# A minibinder against spermidine/spermine N(1)-acetyltransferase

The starting design was a 74-residue minibinder that laid its first and third helices against spermidine/spermine N(1)-acetyltransferase from Kordia. All structures and binding effects described here were computed; none were measured.

Target sequence: MIRIEKAVIDDLERIAEIGRITFLETYLPNTPKEAVESFVATAFDLDTLRAEFNIESIHYFIIFSDETLAGYGKIELNAQNEMLETPQLTKLERFYVLKEFHGHKLGAQLFNHLVQFSKEQQQRGMWLYVLIANERALRFYTKNNFQIVGEYDFKISETRYNPNYVMYLVY

Starting design: MSEDEKLFLEFKKKRNSEAKKILTTDDEKEKKKIIDEAMDVFYEKFPQFLDPKSEYAKMAQIRLESLKKLVNSN

Here is the predicted structure of the unmutated complex.
């Protein structure tokens, strides 16, 4: 049984745990270990997450498969990207399903839930950054009608960048 | 903006266009043609990004390898 919930403050530790695991799964293959661990330590620190729950435009969602936590999403409403002129856009900041649940269609269900919530919040579209090396994610977003509209090179050290596409879905 | 920075922006635009085509076509022969042409263009127009001392070399390599992965995976 699949269950999707909008996260509340009591979910902070659950989000911190799955956030660390999924971020490592996604970025360690292509990013120096120290840079990944430094980001994880800051982004999934409980005080940082607690502060985000006070930001009305930021929403977390968690997905369960048979009561097992299988993934999460983070969106930000009204998060404009300079490459896009349309107002009222939702940023898909994080969208992760644990690797052991890949192939169970949980990603599609979580994604559809996030898009539905975004539309209910009067948003006109969704955009995201995705690693260009992440072909699984690229195929998923393309299948869901995102288009590549630009790029963003995420700086990870003095000499290293992780190249990303900017992808955009019009509602 | 430096000359290499301008050329690297052009390089990125070409790679983005190629990625869009690969992601939206089912023709494996066309995908292979896109990669072959991308490598030819790289050696002809962007050879400075083969130099490991170039600040853009690593990013150029990552982009080319990503295109190859898109062709070789389902």
């Amino acid at each position: 049984m699949i269950r999707i919930e909008k996260a509340v403050i009591d979910d902070l530790e659950r989000i911190a745990e799955i956030g660390r695991i999924t971020f490592l799964e996604t970025y360690l293959p292509n990013t120096p270990k120290e840079a990944v661990e430094s980001f994880v330590a800051t982004a999934f620190d409980l005080d940082t997450l607690r502060a985000e729950f006070n930001i009305e435009s930021i929403h977390y969602f968690i997905i369960f498969s048979d009561e097992t936590l299988a993934g999460y999403g983070k969106i930000e409403l009204n998060a404009q990207n300079e490459m896009l002129e349309t107002p009222q856009l939702t940023k898909l900041e994080r969208f992760y399903v644990l690797k052991e649940f890949h192939g169970h269609k949980l990603g599609a269900q979580l994604f559809n839930h996030l898009v539905q919530f975004s539309k209910e919040q009067q948003q006109r579209g969704m955009w995201l950054y995705v690693l260009i090396a992440n072909e699984r994610a690229l195929r998923f977003y393309t299948k869901n009608n995102f288009q590549i509209v630009g790029e963003y090179d995420f700086k990870i050290s003095e000499t290293r960048y992780n190249p990303n596409y900017v992808m955009y879905l019009v509602y | 903006m430096s000359e290499d920075e301008k050329l690297f922006l052009e390089f990125k635009k070409k790679r983005n266009s190629e990625a869009k085509k690969i992601l939206t076509t089912d023709d494996e022969k066309e995908k292979k043609k896109i990669i072959d042409e991308a490598m030819d263009v790289f050696y002809e127009k962007f050879p400075q990004f083969l130099d490991p001392k170039s600040e853009y070399a690593k990013m150029a390599q990552i982009r080319l390898e990503s295109l190859k992965k898109l062709v070789n995976s389902n």

On binder helix 1, Asn16, Ala19 and Lys20 covered the target's strand residues Ile148 and Tyr165, while Leu23 met Leu138 and Arg139 on a target helix. On binder helix 3, Met59 lay against target Asp153, Tyr161 and Pro163, Ile62 and Ser66 against target Ile132, and Leu70 against target Glu135. The binder's Lys12 and Arg63 each formed salt bridges with the target's Glu151 and Asp153, whereas its Lys58 sat near a like charge, target Arg160.

## K20Q

With K20Q, the binder's predicted hold on the target tightened greatly. Glutamine kept the hydrogen bond to the backbone of target Ile148 but shifted its packing to target Gln147. Elsewhere, binder Asn16 reached Ile148 and binder Ser73 gained a hydrogen bond to target Arg139, while binder Arg63 lost its bridge to target Glu151. These modest shifts did not clearly explain so large a gain. The mutant became the running best.

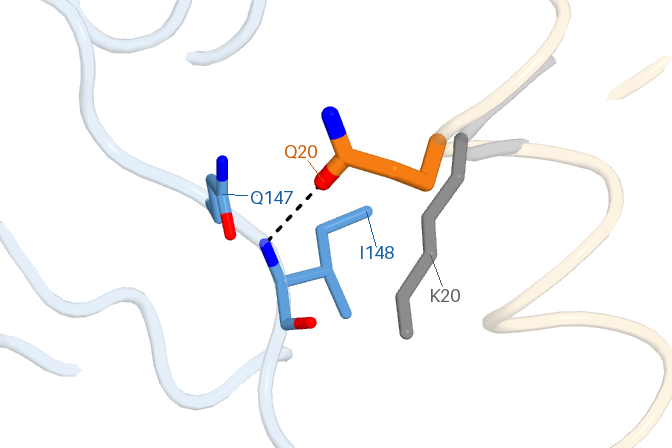
K20Q beside target Gln147 and Ile148, with the old side chain gray, the new one orange and target residues blue. In every panel, a dashed line is a polar contact in that particular model; a bond that most other predictions lack is treated as absent in the text.

## Q20R

For the Q20R mutant, the modelled interface bound worse. Arginine preserved the hydrogen bond to target Ile148 and packed there in place of Gln147, much as lysine had. A neutral amide may have suited this site better than a long, positive side chain. Gln20 stayed in the binder.

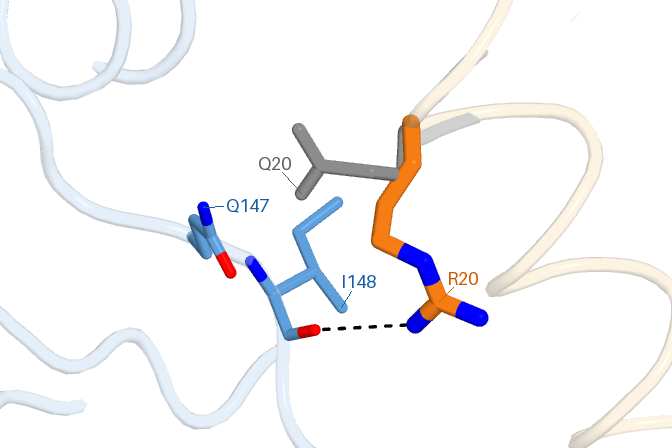
Q20R beside target Gln147 and Ile148.

## K12Y

Under K12Y, the predicted interface became far weaker. Binder Lys12 had rested against target Glu151 and formed a salt bridge with Asp153. The mutant could not be placed reliably, but a bulky, neutral ring was presumably a poor substitute for a positive charge beside these acids. Lysine was retained.

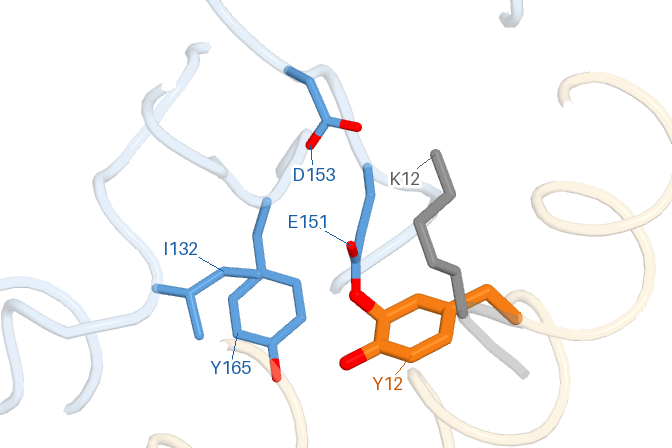
K12Y with target Ile132, Glu151, Asp153 and Tyr165.

## R63L

Introducing R63L sharply lowered predicted binding. In the running best, Arg63 touched target Ile132 and paired with target Asp153. Leucine could offer a nonpolar surface but no charge, which probably contributed to the loss. No dependable model of the complex emerged, and the mutation was dropped.

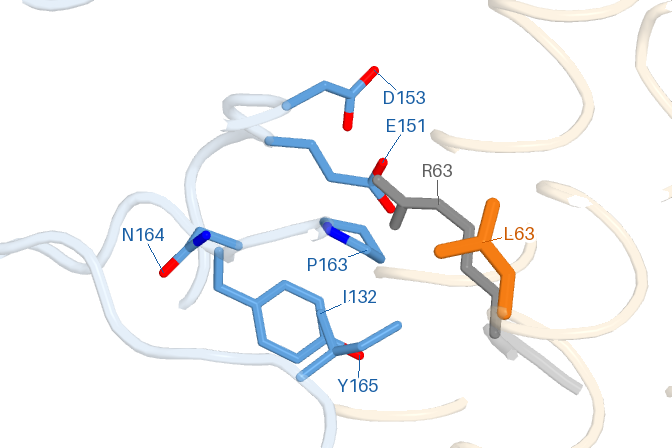
R63L with target Ile132, Glu151, Asp153, Pro163, Asn164 and Tyr165.

## A19S and L70V

Applied together, A19S and L70V were predicted to be highly detrimental. Binder Ala19 had sat against target Tyr165, and binder Leu70 against target Glu135, with its backbone hydrogen-bonded to Arg139. Serine added polarity at a packing site, and valine was shorter and less suited to a helix. Either could have hurt, but the mutant's placement was uncertain. Neither was kept.

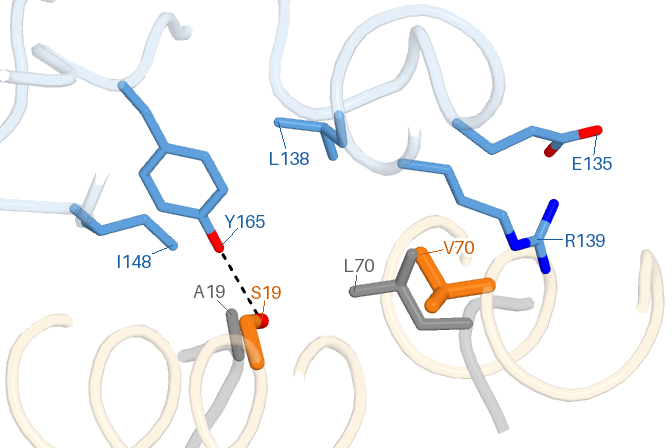
A19S and L70V with target Glu135, Leu138, Arg139, Ile148 and Tyr165.

## N16M

With N16M, the computed hold on the target tightened. Asparagine had contacted target Ile148 and Tyr165 and hydrogen-bonded to Glu151. Methionine gave up that bond but extended the packing to target Gly150, suggesting that a flexible, nonpolar chain fitted the space over this glycine. Among other changes, binder Arg63 regained its bridge to target Glu151. The running best now carried K20Q and N16M.

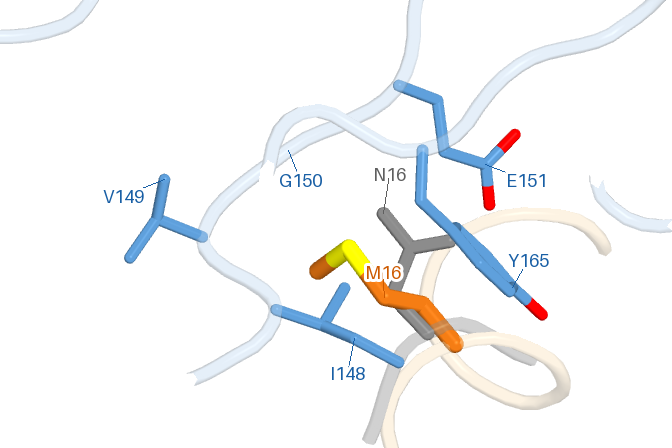
N16M with target Ile148, Val149, Gly150, Glu151 and Tyr165.

## M16H and A19I

For the mutant combining M16H and A19I, predicted binding was far worse. Histidine kept methionine's partners and added packing and a hydrogen bond with target Glu151, while isoleucine met target Ile148 in place of Tyr165. Binder Lys12 and Met59 both lost target Asp153, and Met59 also lost Tyr161. The new side chains may have disturbed how the helices sat, though their effects could not be separated. Both were discarded.

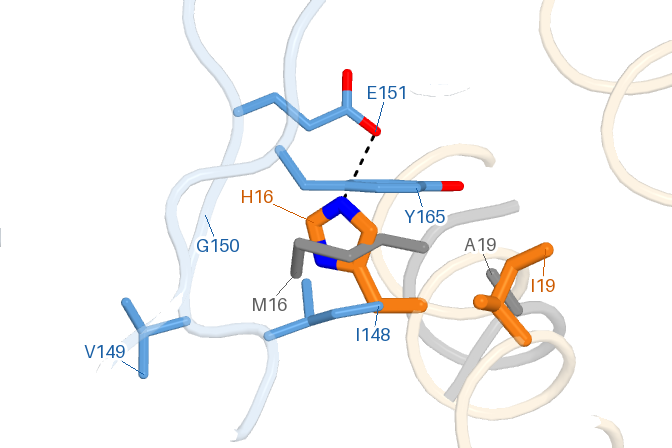
M16H and A19I with target Ile148, Val149, Gly150, Glu151 and Tyr165.

## M59Q

Under M59Q, the interface was predicted to become much weaker. Binder Met59 had lain across target Asp153, Tyr161 and Pro163. A polar amide might have packed less well against the two rings in this design, but without a trustworthy pose the cause remained open. Methionine stayed.

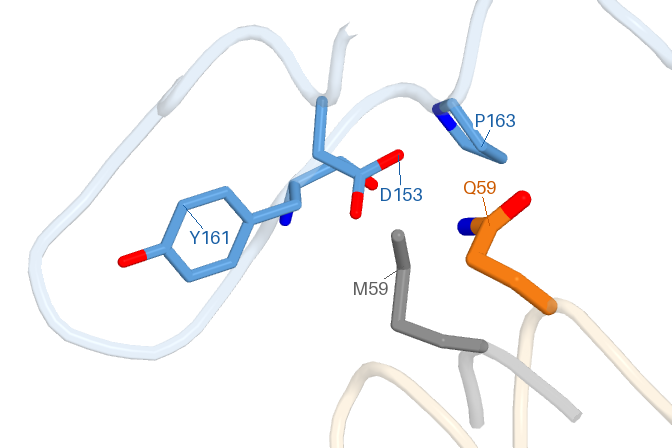
M59Q laid onto the earlier design's pose, with target Asp153, Tyr161 and Pro163.

## L70E

Introducing L70E greatly lowered computed binding. In the running best, Leu70 packed against target Glu135 and Leu138. Glutamate would have brought a negative charge beside Glu135 and removed a hydrophobic partner for Leu138. This was only an inference, since the mutant had no well-defined position on the target. Leucine was kept.

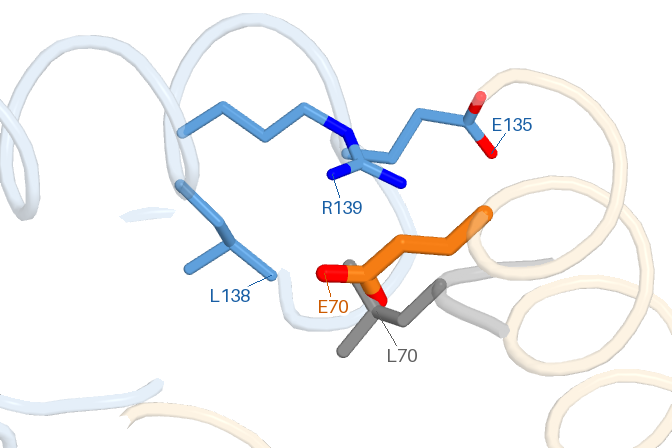
L70E laid onto the earlier design's pose, with target Glu135, Leu138 and Arg139.

## R63M

Applied to the running best, R63M was predicted to be detrimental. Methionine maintained contact with target Ile132 but forfeited the salt bridges to Glu151 and Asp153. Binder Lys12 picked up a bridge to Glu151, apparently too little to replace arginine's contribution. The mutation was not carried forward.

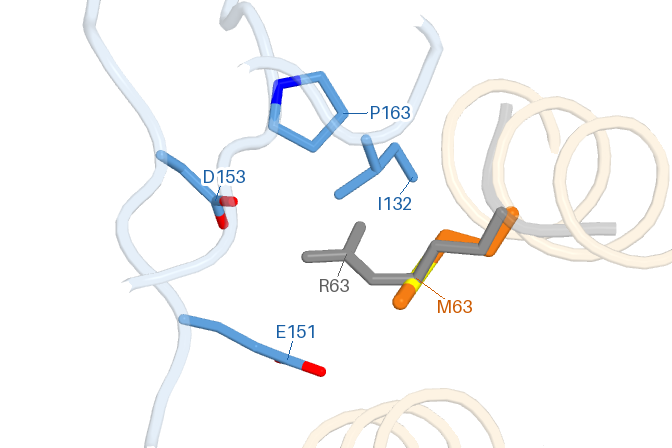
R63M with target Ile132, Glu151, Asp153 and Pro163.

## Q20K and K58E

With Q20K and K58E, the binder's modelled hold tightened. The restored Lys20 touched target Ile148 but lacked glutamine's hydrogen bond there and its contact with Gln147. At binder position 58, glutamate replaced a like-charge encounter with a salt bridge to target Arg160. That pairing was chemically favorable, but neither mutation was tried alone on this running best, so the gain belonged to the pair. Both were carried forward alongside N16M.

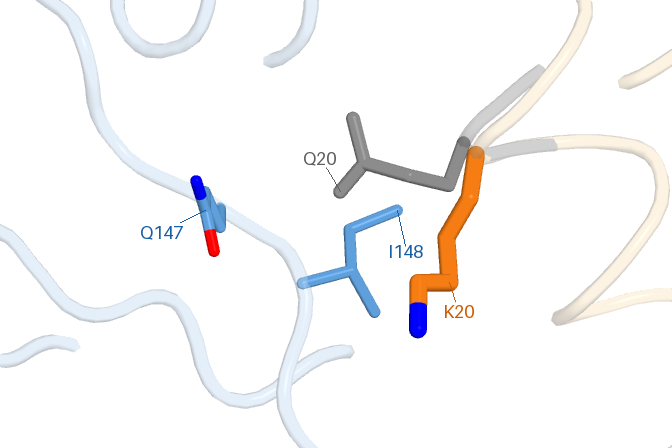
Q20K beside target Gln147 and Ile148.

## K12H

For the K12H mutant, the interface was expected to bind far worse. Binder Lys12 had been bridging to target Asp153. Histidine, shorter and mostly uncharged at neutral pH, probably failed to sustain that pairing, as with tyrosine earlier. Its own contacts could not be established, and lysine remained.

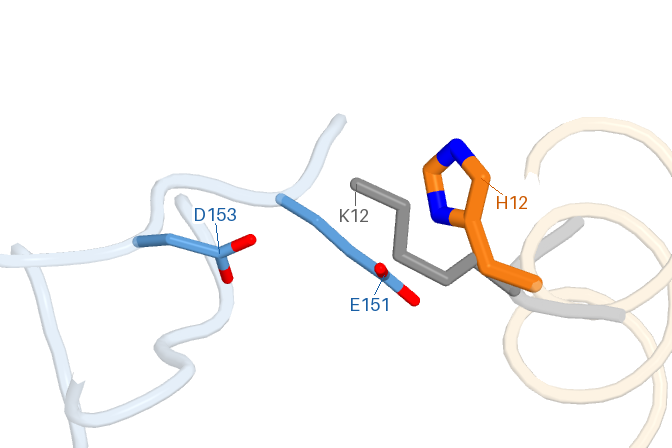
K12H beside target Glu151 and Asp153.

## L23R

Under L23R, the computed interface became far weaker. Binder Leu23 had nestled among Leu138, Arg139 and Thr142 of the target helix. Arginine would plausibly have crowded this patch and repelled Arg139, although no reliable complex was obtained to show it. The running best was unchanged.

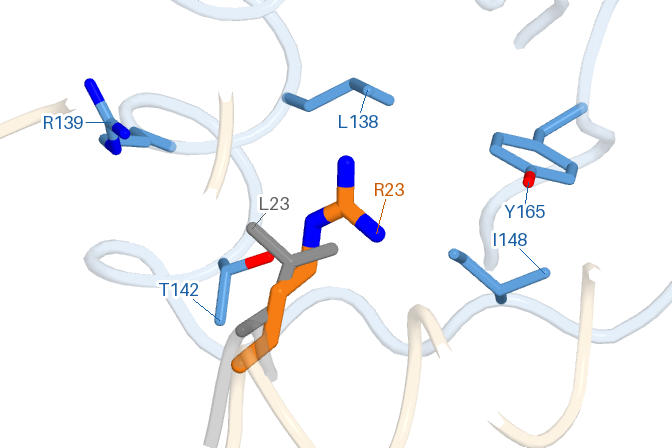
L23R laid onto the earlier design's pose, with target Leu138, Arg139, Thr142, Ile148 and Tyr165.

## M16H

Introducing M16H alone lowered predicted binding steeply. Histidine hydrogen-bonded to the backbone of target Ile148 and touched Ile148 and Val149, but lost methionine's contacts with Gly150, Glu151 and Tyr165. Binder Leu70 also lost target Leu138. As in the comparison with asparagine, nonpolar coverage seemed worth more here than a hydrogen bond. Methionine was retained.

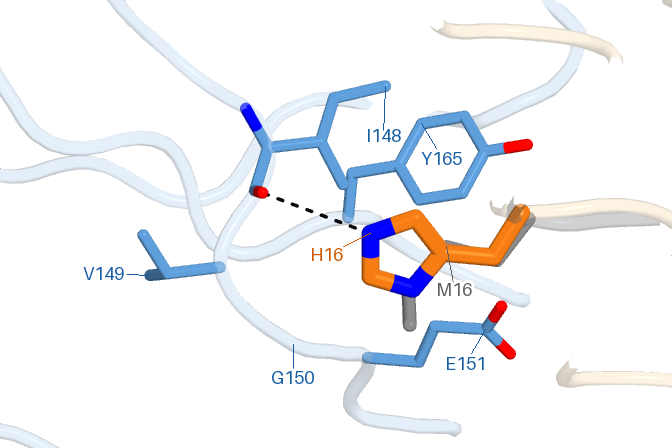
M16H with target Ile148, Val149, Gly150, Glu151 and Tyr165.

## R63F and L70M

Applied as a pair, R63F and L70M were predicted to be strongly detrimental. Phenylalanine packed against target Ile132 and Pro163 but lost arginine's salt bridges. Binder Met70 kept the backbone hydrogen bond to target Arg139 without leucine's packing on Glu135 and Leu138. Both sites gave something up, so neither alone could be blamed, and neither mutation was kept.

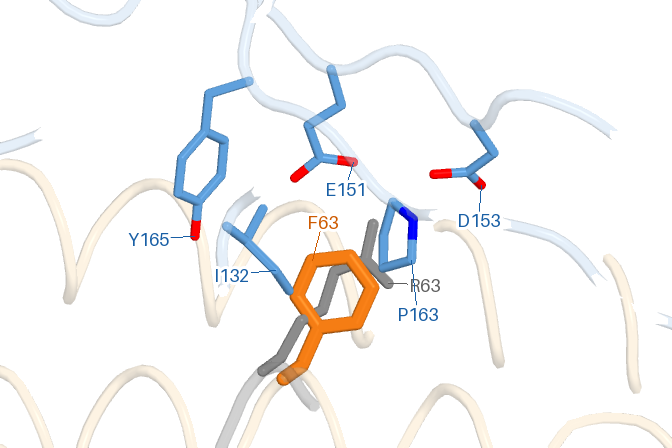
R63F with target Ile132, Glu151, Asp153, Pro163 and Tyr165.

## R63V

With R63V, the predicted hold loosened. Valine still reached target Ile132, but the bridges to Glu151 and Asp153 disappeared, as did the hydrogen bond from binder Ser66 to the Ile132 backbone. Like the other nonpolar replacements, this suggested that position 63 needed charge as well as packing. Arginine stayed.

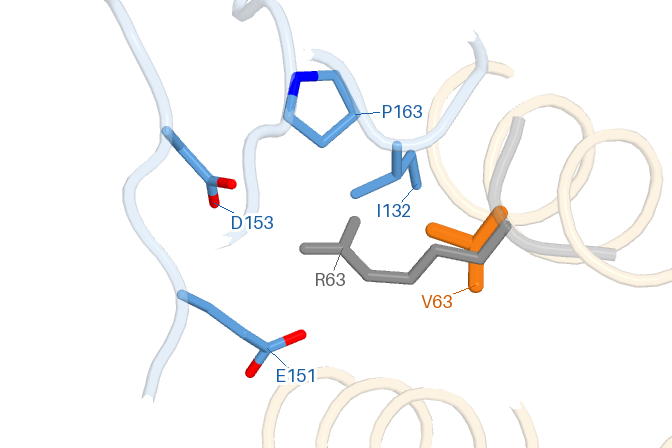
R63V with target Ile132, Glu151, Asp153 and Pro163.

## M59Q with binder Lys20 and Glu58

For this M59Q mutant, the modelled interface bound about as well as the running best. Glutamine kept target Tyr161 and Pro163 but lost Asp153, as did binder Lys12 and Arg63. The contacts did not explain why these losses were tolerated. The same mutation had been very costly before Q20K and K58E, so its effect appeared to depend on the surrounding sequence. It was not adopted.

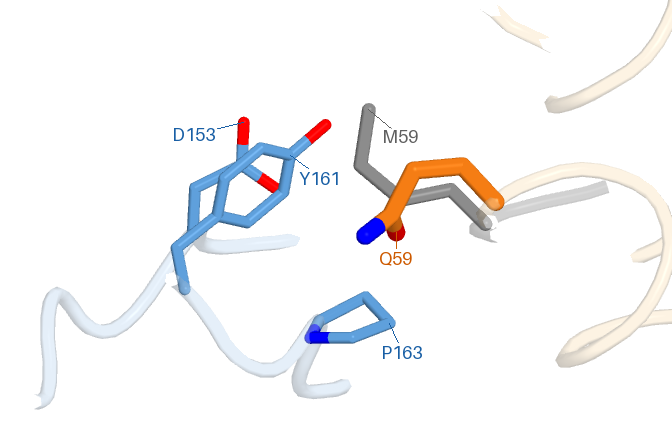
M59Q with target Asp153, Tyr161 and Pro163.

## The overall best design

The best design differed from the start by N16M and K58E, position 20 having returned to lysine. It was predicted to bind far better than the start, with a confidently modelled interface.

Final design: MSEDEKLFLEFKKKRMSEAKKILTTDDEKEKKKIIDEAMDVFYEKFPQFLDPKSEYAEMAQIRLESLKKLVNSN

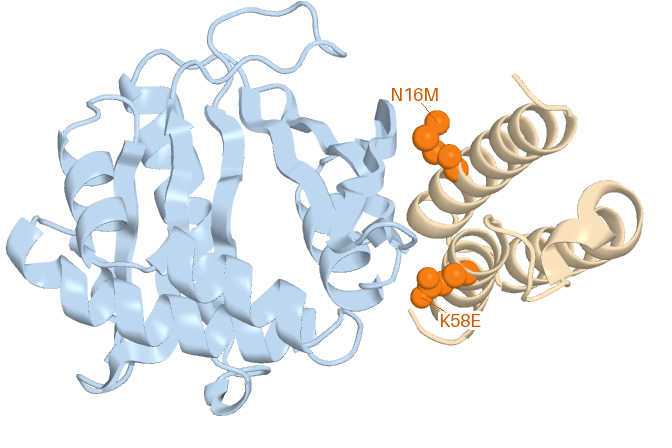
The final complex, with the target pale blue, the binder pale orange and the side chains changed by N16M and K58E as orange spheres.

## What this target wanted from a binder

The predictions favored complementary charges: long, positive side chains at binder positions 12 and 63 facing target Glu151 and Asp153. The best design also set Glu58 opposite target Arg160, although that mutation was never assessed alone.

They also favored nonpolar packing, with binder Met16 across target Ile148, Gly150 and Tyr165, and binder Leu23 and Leu70 around target Leu138. A small alanine at binder position 19 fitted against Tyr165, though its alternatives appeared only in double mutants. Methionine was the safer choice at position 59. At position 20, glutamine outranked lysine and arginine in single mutations, but was never combined with Glu58.

The changes to avoid in the binder, according to the predictions, were rings at position 12, nonpolar residues at 63, histidine at 16, and charges matching their target neighbors, such as arginine at 23 or glutamate at 70.